# Nanobody design against Deinococcus flavodoxin WrbA

Target, the multimeric flavodoxin WrbA (possibly one domain of it): MHHVLFLVASARQDGNTEQIARLTAQGLPEGTGTSWVRLRDYPLPPFEDQRHTTDVYPWPEGAAETLLDVTLAASDIAFVAPVYWYSVPTDLKRYLDEWSAWLRVPGLQFKEQMQDKHFWTIANSAGKPEHAQPMLESLRLCAHYFGARVMGELLGNGSKPGDALNDPAVSAAAQRFFRTHLPAAEAREG

Starting nanobody, numbered sequentially along the chain: EVQLVESGGGLVQPGGSLRLSCAASGGTIRHQLMGWFRQAPGKEREFVAAIVPVLGDTAYADSVKGRFTISADNSKNTAYLQMNSLKPEDTAVYYCAKIRTPSRIDWGQGTLVTVSS

Computed backbone of the complex, before any changes:
Amino acid sequence: MHHVLFLVASARQDGNTEQIARLTAQGLPEGTGTSWVRLRDYPLPPFEDQRHTTDVYPWPEGAAETLLDVTLAASDIAFVAPVYWYSVPTDLKRYLDEWSAWLRVPGLQFKEQMQDKHFWTIANSAGKPEHAQPMLESLRLCAHYFGARVMGELLGNGSKPGDALNDPAVSAAAQRFFRTHLPAAEAREG
Amino acid sequence: EVQLVESGGGLVQPGGSLRLSCAASGGTIRHQLMGWFRQAPGKEREFVAAIVPVLGDTAYADSVKGRFTISADNSKNTAYLQMNSLKPEDTAVYYCAKIRTPSRIDWGQGTLVTVSS
């Protein structure tokens, strides 16, 4: 049984990436659970690196605790992110930075709990497909660190709301996305 | 290390109700995907229901939708399965589970539910 966490980092004015993600969710097997979390609705404090002071982080509170809890409860994590300047959006980067604190919470064993999770990326770039590769590679490296598996990556190419879904190839790929096991292109060669 | 202990199984007539409990120890259920599976005699273990306790998001097998309800009480570190309108086909050993991935599931010991006249 799978439970998919959709981590939505899209700005509201860029509807394409979230629209693609919602179409992919329609292709999920019956009985698959989903949670939809818009990172902007869970504001994180500025990350503070305390490795050279306390080297111990307290159990997260508030928004960070909720994000930790849903992260650990999911079997599958789907990053829903437009490409901004060849990289992840600010809200996704803040979430990823918080993983550094979660790795150092006594008793949490965050790295062990992330092991063997499935990572999925649903991205959108108005530019050339090559412009998305640095963001995709950074997320693959995150998966490798934890021993998680990169299961699939979907890249749309729309600039205006609705543009990505008007591409029949993107729409068809989205409908099959979770049902299609992505072979040979995943980070497992590493 | 989370340990799971099921309770609440028993003999019940068709149309009756039971509530199963899954008490967890050694860790909180708040950030765990918690589930119930069942195994009827001579059959494969099958998914019944799952919950994300922090958000309350749930999923159900089609065979139990509308009849079974999964819930969680974070303060008691316990997940529940309310089973209504029970049928003979629901007869099985019911297992509580912590689901980390589809291939990494931690099981309880099971509790027997028998639905018979």

All structures here are computed, and every verdict on binding comes from a prediction of the interface rather than a measurement.

## The CDR loops and the target helix

V54Y changes a CDR2 valine that packs against target D69. The variant is predicted to be a severely compromised binder compared with the starting design, which remains the template. No reliable pose emerges, perhaps because tyrosine is too large to fit against the helix.

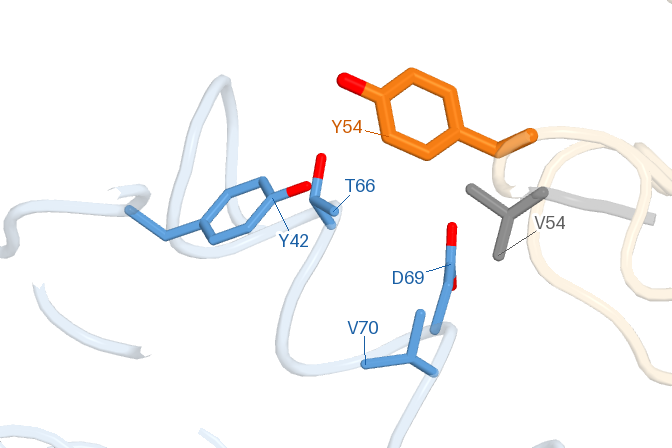
V54Y beside target Y42, T66, D69 and V70, with the old side chain gray, the new one orange and target residues blue. Dashes in these pictures mark polar contacts in a single prediction; the description keeps to bonds found in a majority of the models.

R100V replaces a CDR3 arginine that only grazes target A74, S75 and K117. This gives a stronger predicted hit and becomes the template. V100 makes a backbone hydrogen bond to K117, although binder R104 stops packing on target D116. Removing a positive charge near a lysine may help.

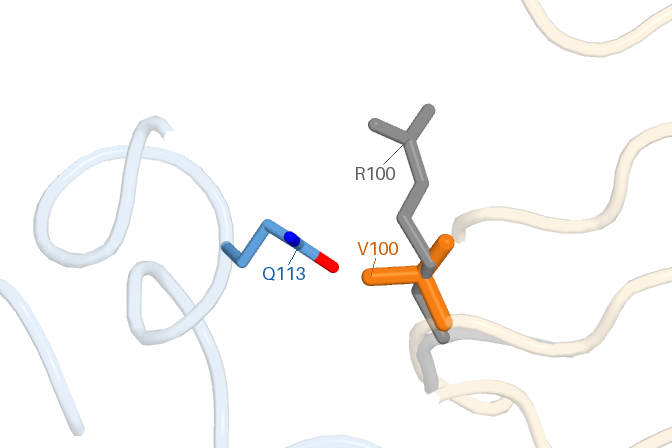
R100V with target Q113.

H31R/V100A changes that valine and a CDR1 histidine, which packs on target W59, D69 and L72 and bonds backbone to backbone with A73. With both introduced, predicted binding improves, and both carry forward. R31 keeps the histidine's contacts and adds salt bridges to target E65 and D69, while binder R30 loses its bridge to E65 and A100 loses the K117 bond. Arginine plausibly suits this acidic helix, but neither mutation is tested alone.

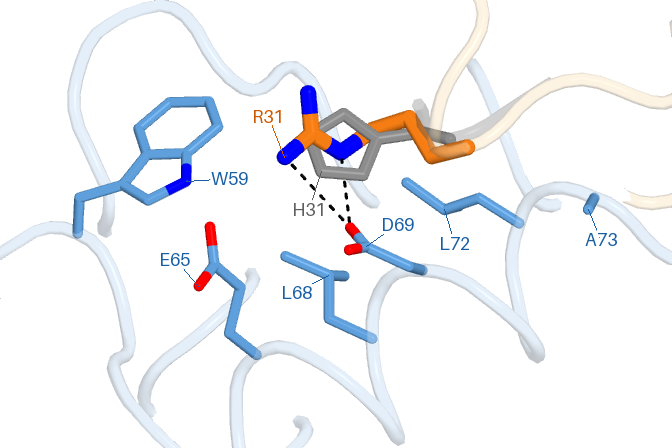
H31R with target W59, E65, L68, D69, L72 and A73.

R31Y/D57S replaces that arginine and a CDR2 aspartate that packs on and hydrogen-bonds to target S35. Predicted binding after the pair is greatly reduced, with no dependable pose. Tyrosine cannot form the salt bridges, though the shorter serine may also contribute.

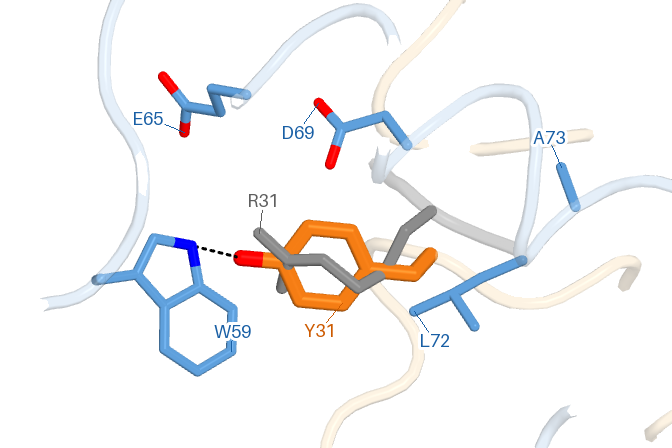
R31Y with target W59, E65, D69, L72 and A73.

R31S/R104Y alters the same helix-bound arginine and a CDR3 arginine that hydrogen-bonds to the backbone of target Q115. The pair is a large predicted loss for binding. S31 retains target D69, L72 and A73 but gives up W59 and both salt bridges, and Y104 makes no lasting contact. Either loss could matter.

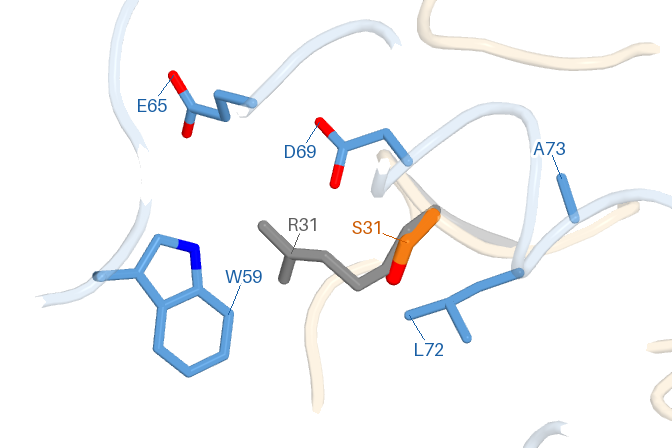
R31S with target W59, E65, D69, L72 and A73.

## The target's strands and the adjoining helix

L33T/V54S replaces a leucine resting on target H3 and the valine that now packs on D69 and V70. The variant behaves as a badly compromised binder in the prediction. T33 keeps H3 and gains a hydrogen bond to the target A73 backbone, while S54 loses V70. The new bond probably cannot repay the loss of nonpolar surface.

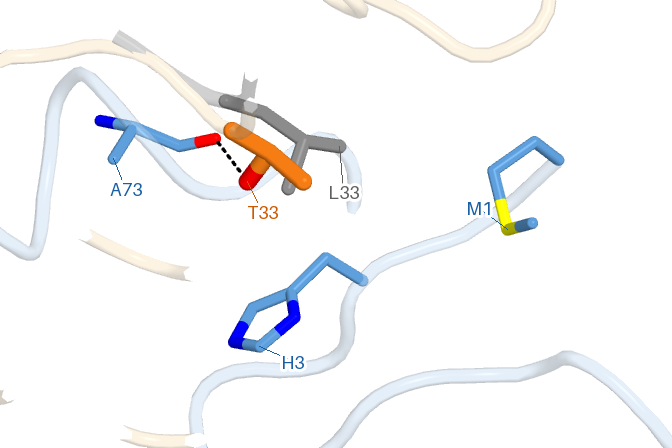
L33T with target M1, H3 and A73.

D57W changes only the aspartate bonded to target S35. The result is a much weaker predicted hit than the template, without a credible pose. Tryptophan probably forfeits the hydrogen bond and may crowd the strand.

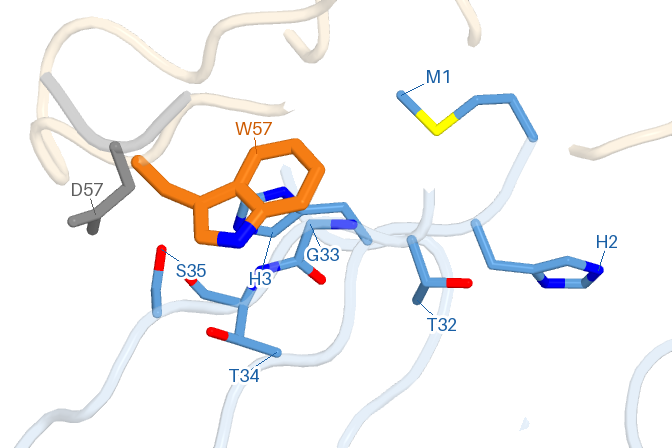
D57W laid onto the earlier design's pose, with target M1, H2, H3, T32, G33, T34 and S35.

## CDR1 and the acidic patch

R30K replaces an arginine that packs on target D69 and forms a salt bridge with it. Predicted binding is essentially unchanged, and the template keeps R30. Lysine bridges to both target E65 and D69, suggesting that either positive side chain serves.

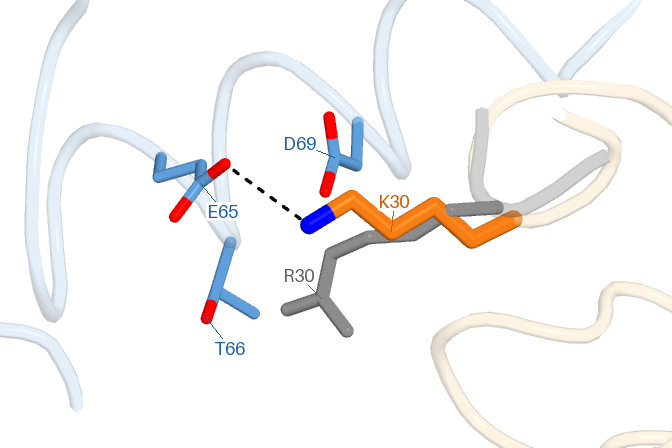
R30K with target E65, T66 and D69.

R30K/R31D repeats that swap and replaces the neighboring arginine, which bridges to target E65 and D69. Modelled binding falls sharply, and no reliable pose is found. Since R30K alone is neutral, D31 is the likely cause, placing a negative charge against two others.

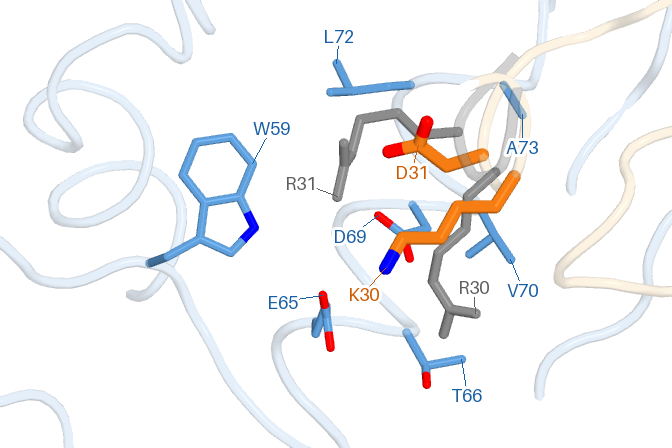
R30K/R31D laid onto the earlier design's pose, with target W59, E65, T66, D69, V70, L72 and A73.

R31E/L33T changes the same bridging arginine and the leucine on target H3. This is a major predicted loss, again with no settled pose. Charge repulsion is plausible, but L33T also appears in an earlier losing pair and may share the blame.

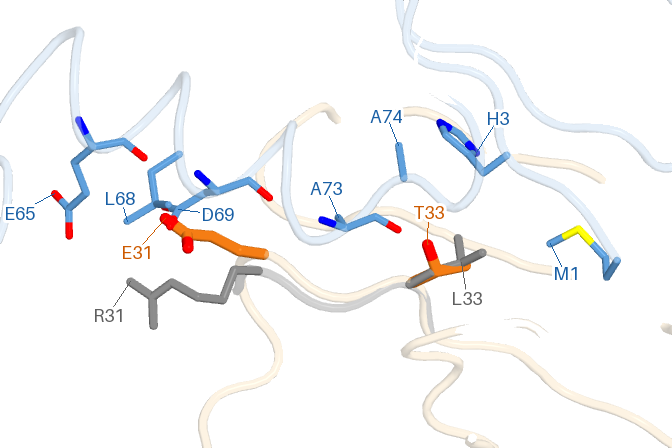
R31E/L33T laid onto the earlier design's pose, with target M1, H3, E65, L68, D69, A73 and A74.

R31I/A50L pairs another replacement of that arginine with a change to a CDR2 alanine that brushes target M1. The variant is modelled as a far poorer binder. L50 packs on M1, but I31 has no stable contact, and binder Q32 now lies against target D69 and L72 instead. CDR1 appears to shift without its charged anchor.

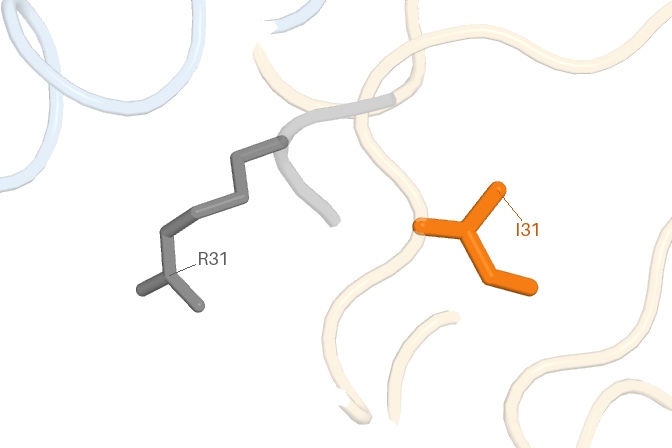
R31I, with the old binder laid onto the new pose and no target residue close enough to draw.

## Around target H3, A73 and the N-terminus

Q32F/V52I changes a glutamine that skims target A73 and Q113, and a valine packed on H3. The pair yields a stronger predicted hit and becomes the template. I52 reaches target A73 as well as H3, and binder V54 gains target T66. F32 remains as marginal as the glutamine, so the contacts do not show what it contributes.

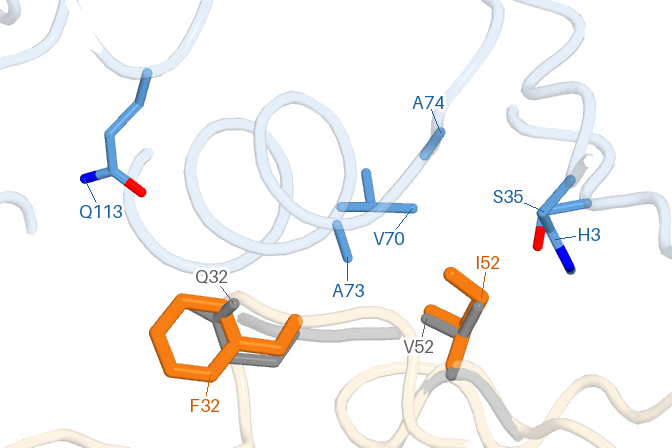
Q32F/V52I with target H3, S35, V70, A73, A74 and Q113.

I99G removes a CDR3 side chain that packs on target M1. When it enters the template, predicted binding improves, and it is retained. G99 only grazes target M1 and A73, but binder A100 gains a backbone hydrogen bond to target K117 and binder P102 packs on target H118. Binder R104 loses its bond to target Q115. Glycine may let the loop settle closer.

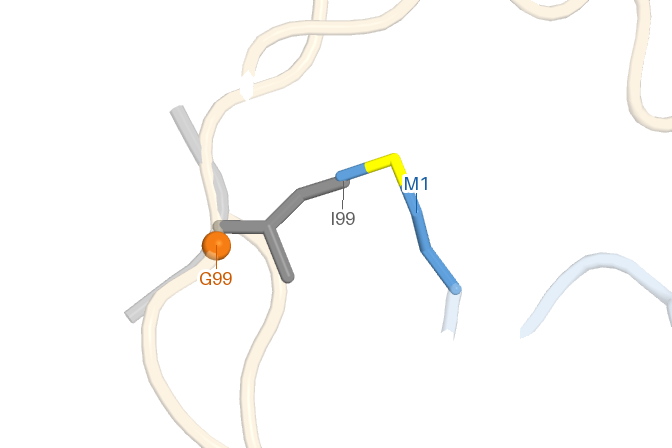
I99G with target M1.

I52V reverts the isoleucine lying on target H3 and A73. Predicted binding is about unchanged, and the template keeps I52. Valine loses A73, while binder R104 bonds to the backbones of target Q113 and Q115. Isoleucine's extra reach seems dispensable here, which cautions against crediting it with the earlier gain.

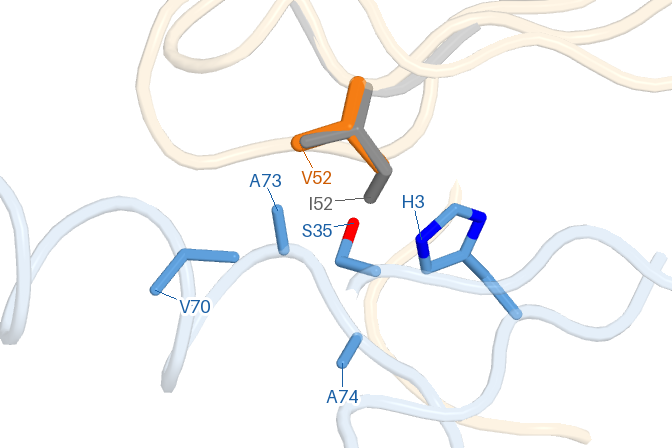
I52V with target H3, S35, V70, A73 and A74.

R31Y/G99I changes the arginine now bridging to target D69 and the glycine near M1. The pair is a heavy predicted loss, leaving no trustworthy pose. Earlier templates dock with I99, so tyrosine is the stronger suspect, though undoing the glycine probably adds to the cost.

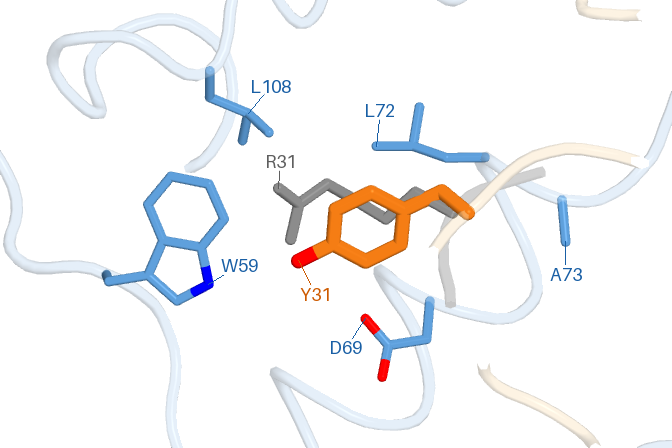
R31Y with target W59, D69, L72, A73 and L108.

I52A further shortens the side chain on target H3 and A73. The variant is predicted to bind about as well as the template, which stays. A52 keeps only H3, and binder L33 loses its backbone bond to target A73. New packing by binder D57, A59 and A97, on target T34, G31 and M1 respectively, may compensate.

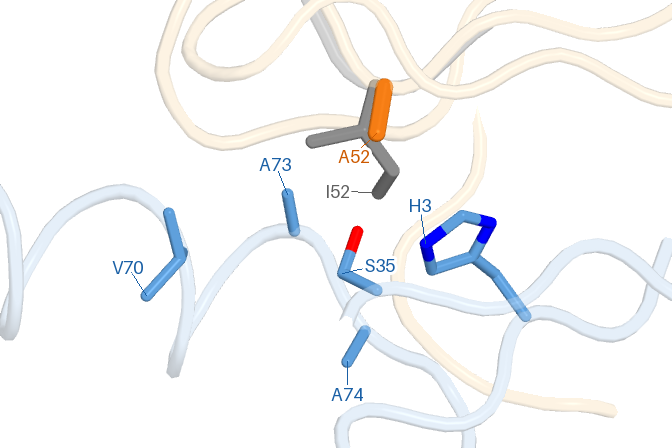
I52A with target H3, S35, V70, A73 and A74.

## Along the helix face

R31T/I52K replaces the arginine on target W59, D69 and L72 and the isoleucine on H3 and A73. This is a far weaker predicted hit, with no convincing pose. Threonine cannot form a salt bridge, and lysine may bury a charge, but the two effects cannot be separated.

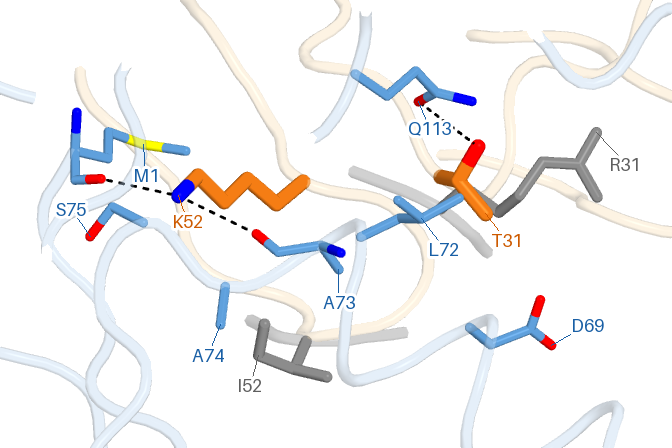
R31T/I52K with target M1, D69, L72, A73, A74, S75 and Q113.

R30G strips the other CDR1 side chain bridging to target D69. Introduced into the template, it greatly weakens predicted binding. G30 holds no persistent contact, binder L33 loses its bond to target A73, and binder V54 loses target T66. Given that lysine is tolerated, the missing charge is a likely cause, perhaps along with a looser loop.

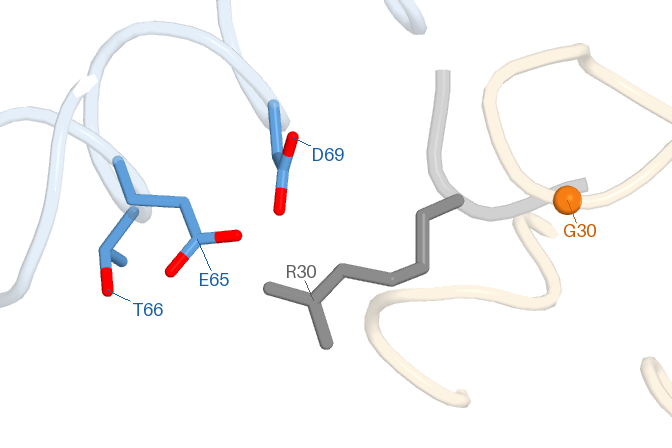
R30G with target E65, T66 and D69.

## What the target wants from a binder

The best design carries H31R/Q32F/V52I/I99G/R100A. It has a confidently modelled interface and far better predicted binding than the start.

Final sequence: EVQLVESGGGLVQPGGSLRLSCAASGGTIRRFLMGWFRQAPGKEREFVAAIIPVLGDTAYADSVKGRFTISADNSKNTAYLQMNSLKPEDTAVYYCAKGATPSRIDWGQGTLVTVSS

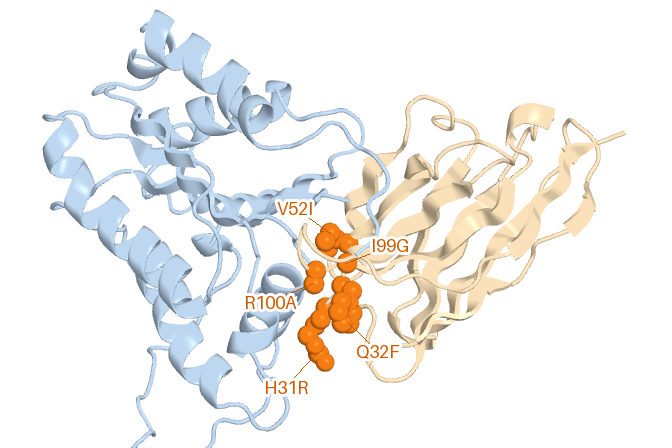
The final complex, with the target pale blue, the binder pale orange and side chains that differ from the start as orange spheres.

Above all, the predictions favor positive side chains at binder positions 30 and 31, facing target D69 and nearby E65. Position 30 accepts arginine or lysine. Position 31 does best with arginine, which also packs on target W59 and L72. Every variant replacing R31 fares far worse, although each carries a second mutation.

Around this anchor, the models favor nonpolar packing by binder L33 on target M1 through H3, and by binder V54 and L55 on target V70. Binder D57 supplies a hydrogen bond to target S35. Position 52 tolerates alanine, valine or isoleucine. In CDR3, small residues at 99 and 100 accompany a backbone bond to target K117 and packing by binder P102 on target H118.

The predictions argue against acidic residues at 31, glycine at 30, bulky aromatics at 54 or 57, and making 33 and 54 polar together.